Tuning a small helical binder against the ParE toxin, one swap at a time

The target is the plasmid stabilization system protein ParE from Hyphomicrobiales, and the sequence used may be one domain of it. ParE proteins are best known as the toxin half of bacterial toxin-antitoxin pairs.

Target sequence: MTKFTPTAAAFIRKERSYLIGNSRAAARRFVEDIGSVVRMLNEYPQAGAELDLLKGTPLQGVRRWVKGNYTFDYELDAEGEAVVILVRHHAQDDPFLTYEPDDNEDCDP

The site on the target is a mixed surface. Residues P6 and T7 come from a helix, and E75, L76, D77, V83, I85 and L86 from strands. Loops supply K3, T5, T57, P58, L59, P95, F96, L97, T98 and E100. It therefore offers greasy patches around P58, L59, F96 and L86, an acidic spot at E75, and exposed backbone that can accept or donate hydrogen bonds.

The binder is a 65-residue bundle of helices.

Starting binder sequence: MNKEEVIKILSKLIRFFKKKGNYKYYEIAIFSYLKILKTKDEEELEEIKEEAKELEKEMEKIKKQ

Backbone model:
């Protein structure tokens, strides 16, 4: 069964409340998209693409699935089930994008 | 303690809490790790250092159980 971390779950609650205040139709689509993603991840937890930028880091294995205007970043637990760690609207910055480390910028000794 | 040392501590914490299935501390460690990779703000760096120390304390408590 797909799980959500406290932060991911909190985002979903806040976003739904925001959408209800602005567009009931958008709120309905959001809830439908969440349900669709949960059903997909329950059946195909490995379907999301692994984030290449995270290879060799402690976050290696984080996968990404896109539905509607939202990105779902998740990983597989010890049983192979999806654990969603971040839900993000595409207008928000991607927290997994890293800037170049200072130690390899302009430094060419 | 410098930025690179804090990154190593957060990496250890991420692996530890994932293995234990403690997703509360796991997500705190992840977001601290992501913040430290991007931050240029010395105040933010100090906040991340303090949070990493608290998480390390929680890890040690779990190891003693």
């Amino acid at each position: 069964m797909t799980k959500f971390t406290p932060t991911a779950a909190a985002f979903i609650r806040k976003e739904r409340s925001y959408l209800i205040g602005n567009s009931r139709a958008a709120a309905r689509r959001f809830v439908e998209d969440i349900g669709s993603v949960v059903r997909m991840l329950n059946e195909y937890p490995q379907a999301g693409a692994e984030l290449d930028l995270l290879k060799g880091t402690p976050l290696q294995g984080v996968r990404r699935w896109v539905k509607g205007n939202y990105t779902f970043d998740y990983e597989l637990d010890a049983e192979g089930e999806a654990v969603v760690i971040l839900v993000r609207h595409h207008a928000q910055d991607d927290p997994f994008l890293t800037y170049e480390p200072d130690d390899n910028e302009d430094c060419d000794p | 303690m410098n930025k690179e040392e804090v990154i190593k501590i957060l990496s250890k914490l991420i692996r530890f809490f994932k293995k234990k299935g403690n997703y509360k501390y796991y997500e705190i460690a992840i977001f601290s790790y992501l913040k430290i990779l991007k931050t240029k703000d010395e105040e933010e760096l100090e906040e991340i250092k303090e949070e990493a120390k608290e998480l390390e304390k929680e890890m040690e408590k779990i190891k003693k159980q």

Its first two helices faced the target. On helix 1, S11, I14 and R15 lay against the target's P58, I14 also reached L59, and K18 formed a salt bridge with E75. On helix 2, Y23 touched V83, Y26 hydrogen-bonded to E75, and E27 hydrogen-bonded to T5 and T7. I30, Y33 and L34 covered L59 and its neighbors, F31 met T7 and L86, and K38 hydrogen-bonded to the backbone of P95 and L97.

Structures and outcomes alike are computed, not measured: each effect described here rests on how a structure prediction model judged the interface. Each variant carried one swap and was compared with the current lead, the best design up to that point.

The first variant was F to Q at position 31, in the middle of binder helix 2. The phenylalanine lay against the target's T7 and L86. When this swap was introduced into the current lead, predicted binding to the target was weakened, and the starting design stayed in front. The variant's placement on the target was too uncertain for its contacts to be read. A likely reason is that polar glutamine is a poorer partner for greasy L86 than an aromatic ring.

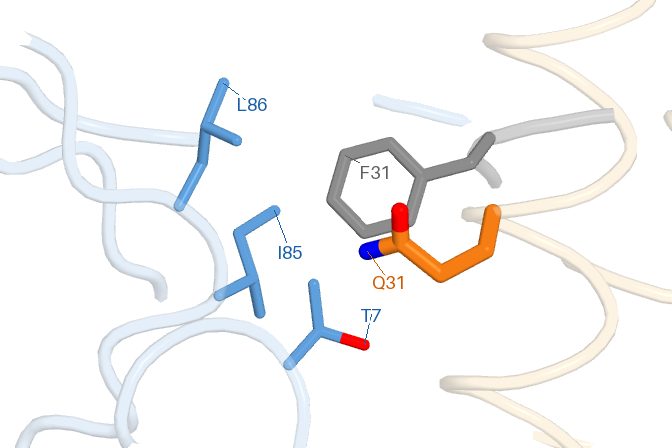
F to Q at position 31 of the binder, near the target's T7, I85 and L86, with the old side chain in gray, the new one in orange and the target's residues in blue. The close-ups each come from a single predicted structure, whose polar contacts are dashed; only those that persist from model to model count as bonds in the text.

Next came L to E at position 34, one helical turn further along. The leucine sat among the target's L59, P95 and F96. With glutamate put into the binder, predicted affinity for the target fell by a large margin, and the lead did not change. Again the model gave no reliable placement. The probable cause is a negative charge introduced where the target presents a greasy surface.

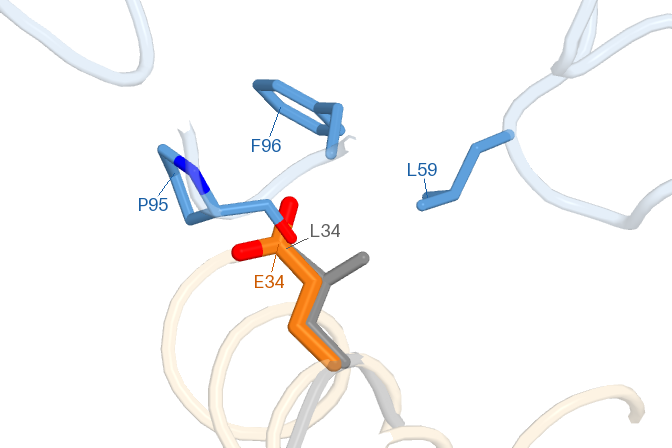
L to E at position 34, laid onto the earlier design's pose, beside the target's L59, P95 and F96.

The following variant was Y to H at position 26, also on helix 2. The tyrosine touched the target's E75 and hydrogen-bonded to it. As for this swap, the binder ended up binding far better, according to the prediction, and the histidine variant became the current lead. H26 kept the same kinds of contact with E75, so the contact list alone does not explain so large a gain. Histidine is smaller than tyrosine and can carry a positive charge, which may suit an acidic neighbor.

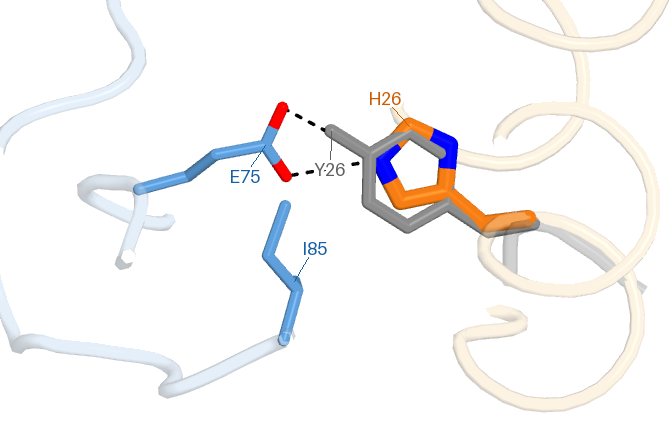
Y to H at position 26, near the target's E75 and I85.

F to Q at position 31 was then tried again, now with H26 in place. The phenylalanine still lay against the target's T7 and L86. The swap was worth a second look, because this time it did not move predicted binding to the target; the lead was kept. Q31 touched T7 and hydrogen-bonded to the backbone of I85, while L34 moved onto L86. Those new contacts may have made up for the lost ring, though several other contacts shifted too.

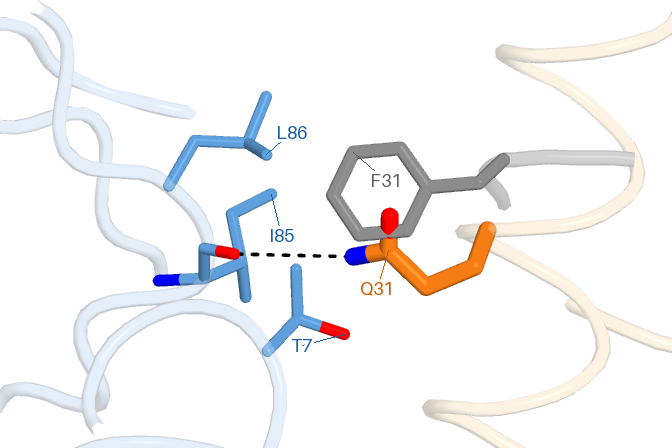
F to Q at position 31 in the H26 background, near the target's T7, I85 and L86.

At position 38, toward the end of helix 2, the swap was K to E. The lysine hydrogen-bonded to the backbone of the target's P95 and L97. The likely effect of the swap was that binding got weaker, by the model's estimate, and K38 was retained. E38 made no lasting contact with the target. The shorter, negatively charged side chain apparently could not replace the lysine's hydrogen bonds.

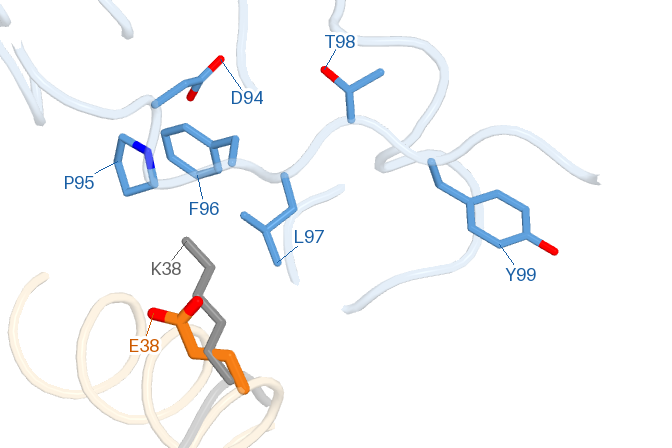
K to E at position 38, near the target's D94, P95, F96, L97, T98 and Y99.

I to L at position 14, on helix 1, was a subtle change. The isoleucine rested on the target's P58 and L59. When leucine was introduced into the current lead, predicted binding was weakened severely, so I14 stayed. L14 still met L59 but no longer P58, and contacts elsewhere rearranged, with K18 and H26 each losing some of their contact with E75. The two side chains are equally greasy and differ in where they branch, so shape is the likelier issue.

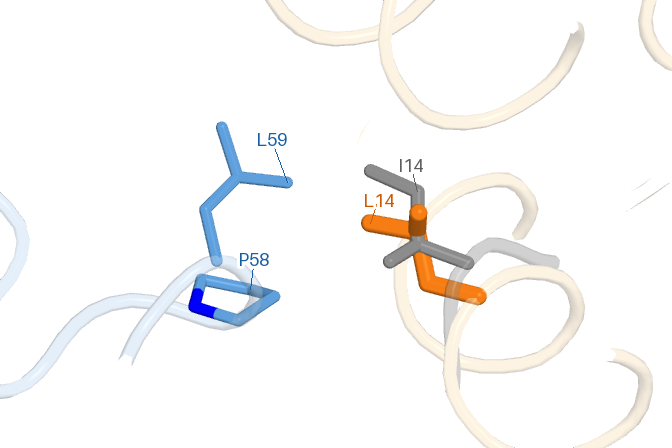
I to L at position 14, near the target's P58 and L59.

E to M at position 56 lay on helix 3, where the glutamate had no lasting contact with the target. With methionine put into the binder, predicted affinity for the target held, and the lead was unchanged. M56 did not reach the target either, which fits the flat result.

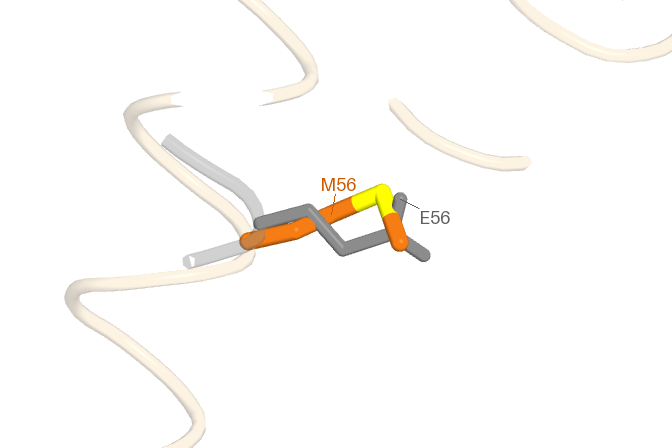
E to M at position 56, where no target residue is close enough to be drawn.

Its neighbor was next: K to E at position 57, another helix 3 residue without a settled target contact. As for this swap, the binder ended up binding about as well as before, in the model's view, and K57 was kept. Even a reversal of charge seems to matter little this far from the target.

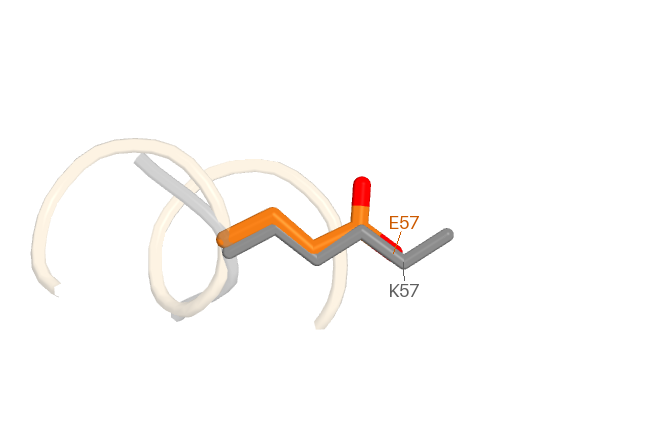
K to E at position 57, where no target residue is close enough to be drawn.

Y to L at position 33 returned to helix 2. The tyrosine lay over the target's P58 and L59. This swap was worth a look, because it badly impaired predicted binding to the target, and Y33 remained in the lead. L33 touched the same target residues, but K38 lost its hydrogen bonds to the backbone of P95 and L97. Leucine is greasy but has no aromatic ring, so the ring was probably doing something that greasiness alone could not.

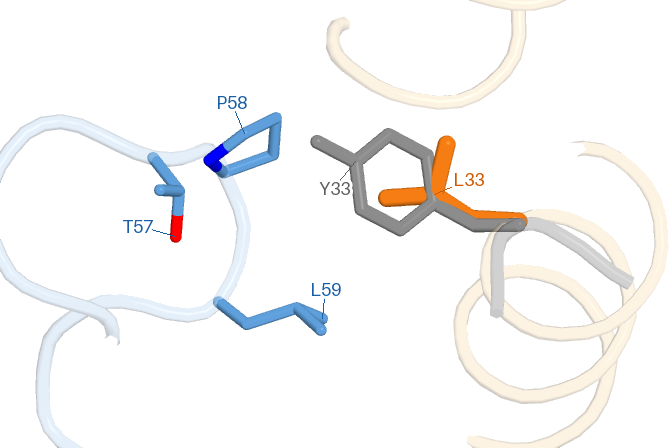
Y to L at position 33, near the target's T57, P58 and L59.

K to E at position 19 concerned a helix 1 residue with no firm hold on the target. The likely effect of the swap was that binding got neither stronger nor weaker, as modelled, and the lead carried on as it was. E19 made no lasting contact either, so there was little at the interface to change.

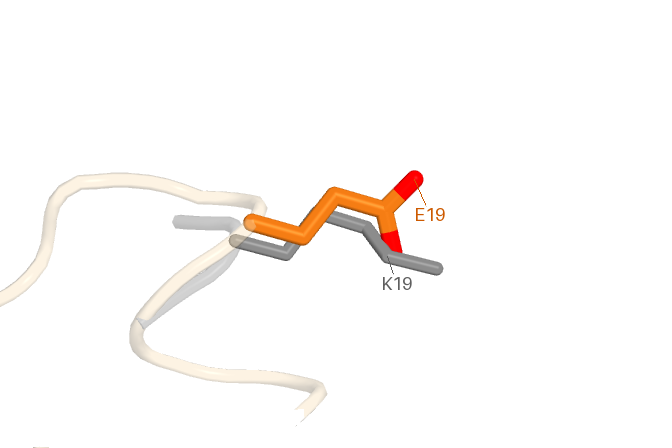
K to E at position 19, where no target residue is close enough to be drawn.

K to Q at position 24, on helix 2, was similar: the lysine had no lasting target contact, although P6 was in the neighborhood. When glutamine was introduced into the current lead, predicted binding was left essentially unchanged, and K24 was kept. Q24 found no stable partner, and losing the positive charge carried no visible cost.

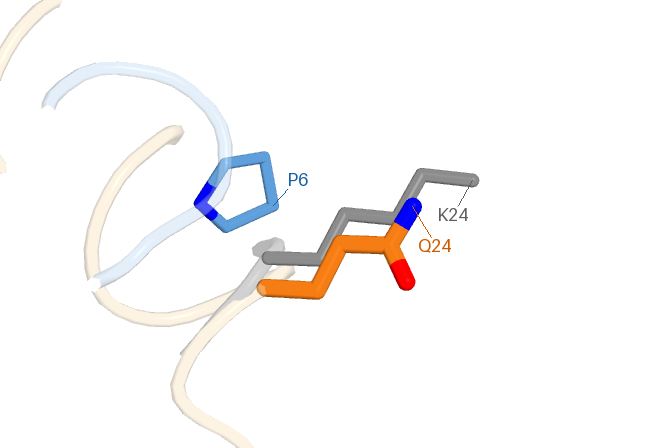
K to Q at position 24, near the target's P6.

K to E at position 40 sat in the loop after helix 2. The lysine made only marginal contact with the target's P101 and D102. With glutamate in its place, predicted affinity for the target held, and the lead was not replaced. E40 lost even that slight touch, which suggests the contact had been contributing little.

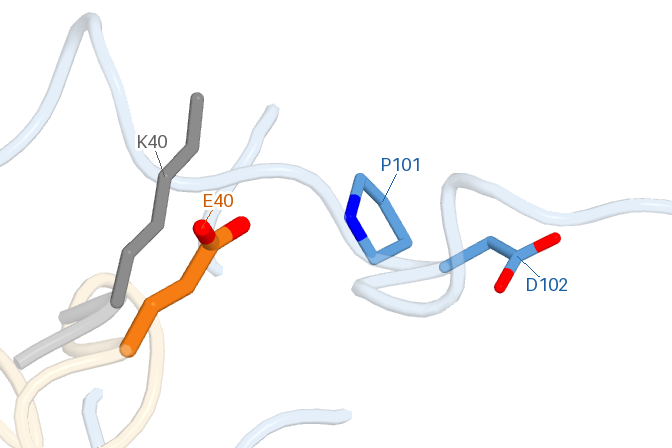
K to E at position 40, near the target's P101 and D102.

Position 26 was then revisited with H to R. The histidine touched the target's E75 and hydrogen-bonded to it. As for this swap, the binder ended up binding far worse, by prediction, and H26 stayed. R26 still reached E75 and formed a salt bridge with it, so the contacts do not explain the drop. Opposite charge was evidently not enough; arginine's greater size may have been a problem in this spot.

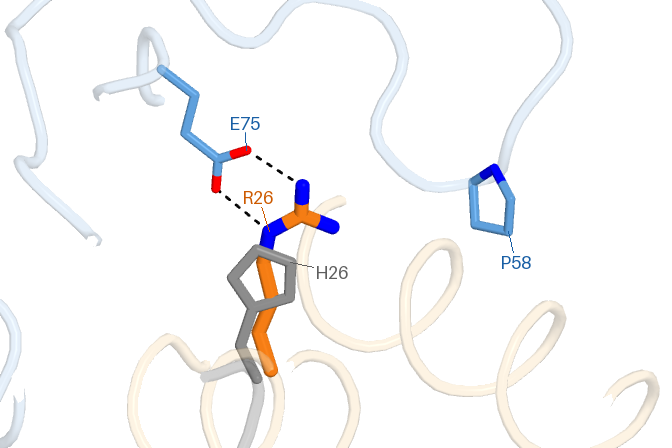
H to R at position 26, near the target's P58 and E75.

K to D at position 18 tested the helix 1 residue whose lysine lay against the target's E75. The swap was worth a look, because it strongly impaired predicted binding to the target, and K18 was retained. The variant had no dependable placement. Aspartate would set one negative charge near another, and repulsion from E75 is the likely reason.

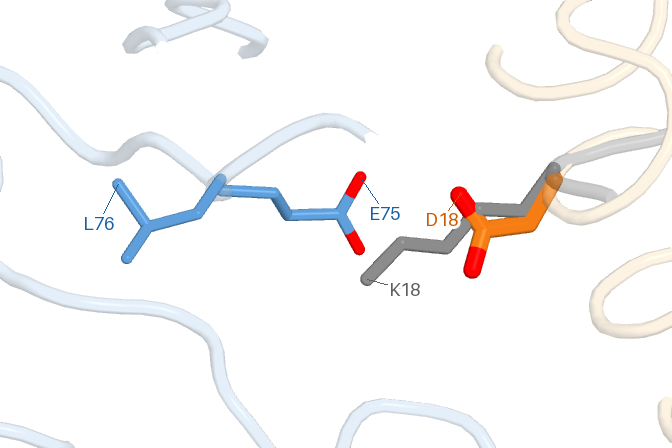
K to D at position 18, laid onto the earlier design's pose, near the target's E75 and L76.

E to D at position 27, on helix 2, shortened an acidic side chain. The glutamate hydrogen-bonded to the target's T5 and T7, and to the backbone of T7. The likely effect of the swap was that binding got much stronger, as computed, and the D27 variant became the current lead. D27 kept its hydrogen bonds to T7 and to that residue's backbone, gave up the one to T5, and lay against T5, P6 and T7. The shorter acid may simply fit more closely here. K18 also gained a hydrogen bond to the backbone of L76, and I30 reached I85.

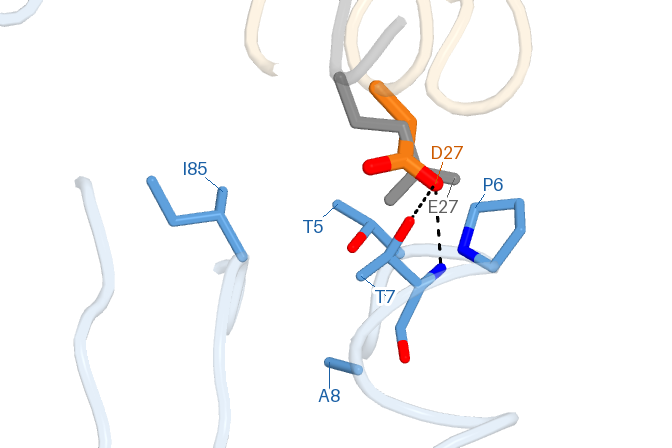
E to D at position 27, near the target's T5, P6, T7, A8 and I85.

I to T at position 30 followed, in the D27 background. The isoleucine lay on the target's L59 and I85. When threonine was introduced into the current lead, predicted binding was left essentially unchanged, and I30 was kept. T30 held on to L59 but lost I85, so that extra greasy contact was probably not critical.

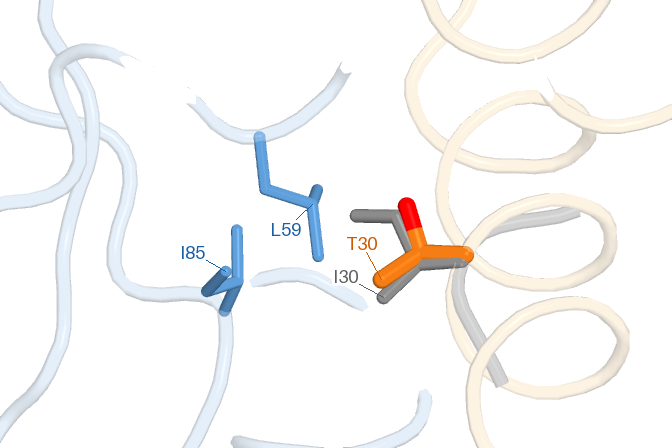
I to T at position 30, near the target's L59 and I85.

K to F at position 18 replaced a charged side chain with an aromatic one. The lysine touched the target's E75 and hydrogen-bonded to the backbone of L76. With phenylalanine put into the binder, predicted affinity for the target held, and the lead stood. F18 spread over E75, L76, D77 and V83, while H26 lost some of its contact with E75. Broad aromatic contact may have offset the lost charge and hydrogen bond.

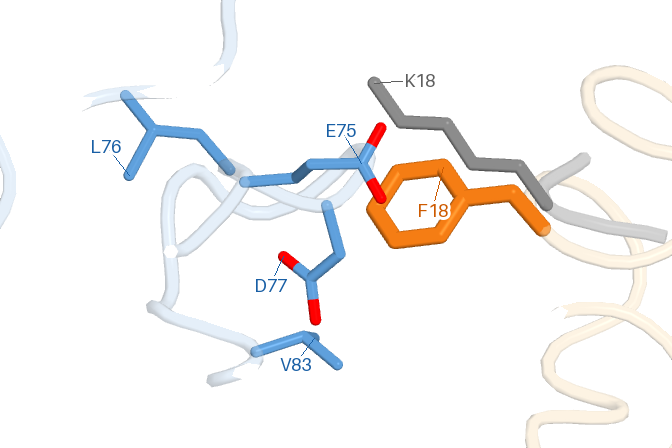
K to F at position 18, near the target's E75, L76, D77 and V83.

F to Q at position 31 was tried once more, now with both H26 and D27 present. The phenylalanine again met the target's T7 and L86. As for this swap, the binder ended up binding about as well as before, the model suggested, and F31 stayed. Q31 kept T7 and lost L86, so the greasy contact with L86 seems dispensable in this background.

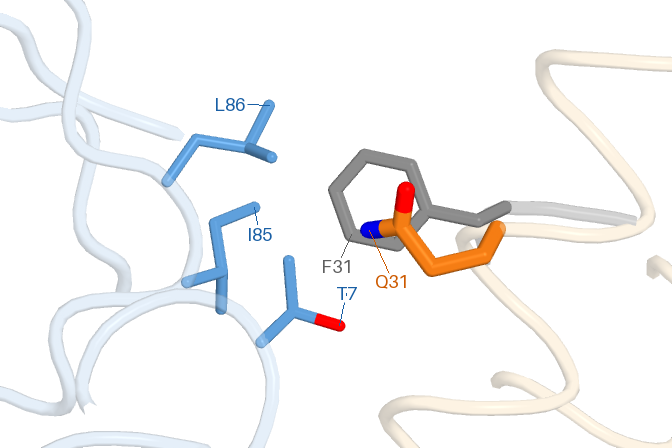
F to Q at position 31 in the D27 background, near the target's T7, I85 and L86.

At the same position, F to M exchanged the ring for a flexible greasy chain. F31 was still touching the target's T7 and L86. The swap was worth a look, because it did not move predicted binding to the target, and the lead was again kept. M31 touched the same residues, which fits the level result.

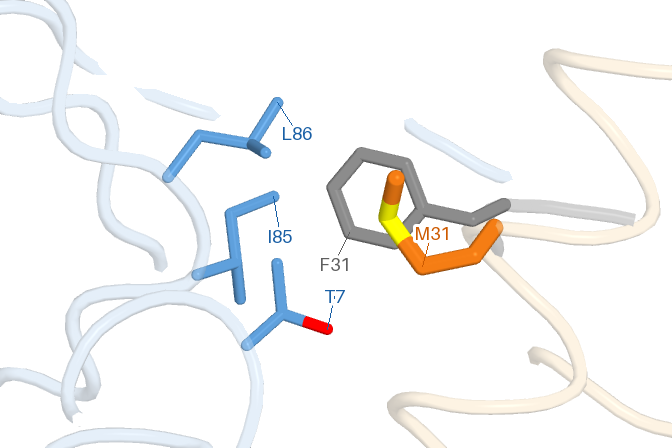
F to M at position 31, near the target's T7, I85 and L86.

The best design overall was therefore the one carrying Y to H at position 26 and E to D at position 27, predicted to bind far better than the start.

Final binder sequence: MNKEEVIKILSKLIRFFKKKGNYKYHDIAIFSYLKILKTKDEEELEEIKEEAKELEKEMEKIKKQ

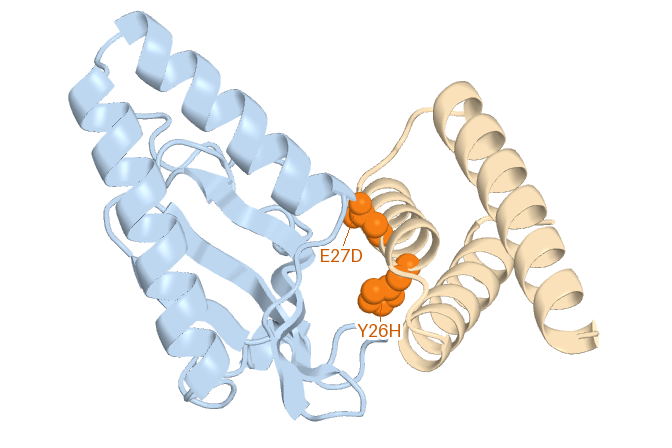
The whole final complex, with the target in pale blue, the binder in pale orange, and the side chains that differ from the start as orange spheres.

In its modelled interface, H26 held E75, D27 held T7 while lying against T5 and P6, and K40 formed a salt bridge with the target's E100.

What does this target want from a binder? The predictions favor a compact side chain at position 26 that can hydrogen-bond to the target's E75. Histidine came out best there, and arginine came out badly despite its salt bridge. At position 27 they favor a short acid, aspartate over glutamate, against T5, P6 and T7.

Around P58 and L59, they favor isoleucine at position 14 and an aromatic tyrosine at position 33; leucine was costly at either place. Position 34 should stay greasy near F96, since glutamate there was predicted to be very harmful. Position 38 favors lysine, which can hydrogen-bond to the backbone of the loop at P95.

Other positions look more forgiving. Position 18 accepted lysine or phenylalanine but not aspartate, so a negative charge facing E75 is best avoided. Position 30 accepted threonine. Position 31 accepted glutamine or methionine in later leads, yet glutamine was predicted to hurt the starting design, so that tolerance may depend on the surrounding residues. Single swaps at positions 19, 24, 40, 56 and 57 changed the predictions little, which makes them poor places to look for a predicted gain in binding, at least with the side chains tried. Whether any of these designs truly binds remains unknown.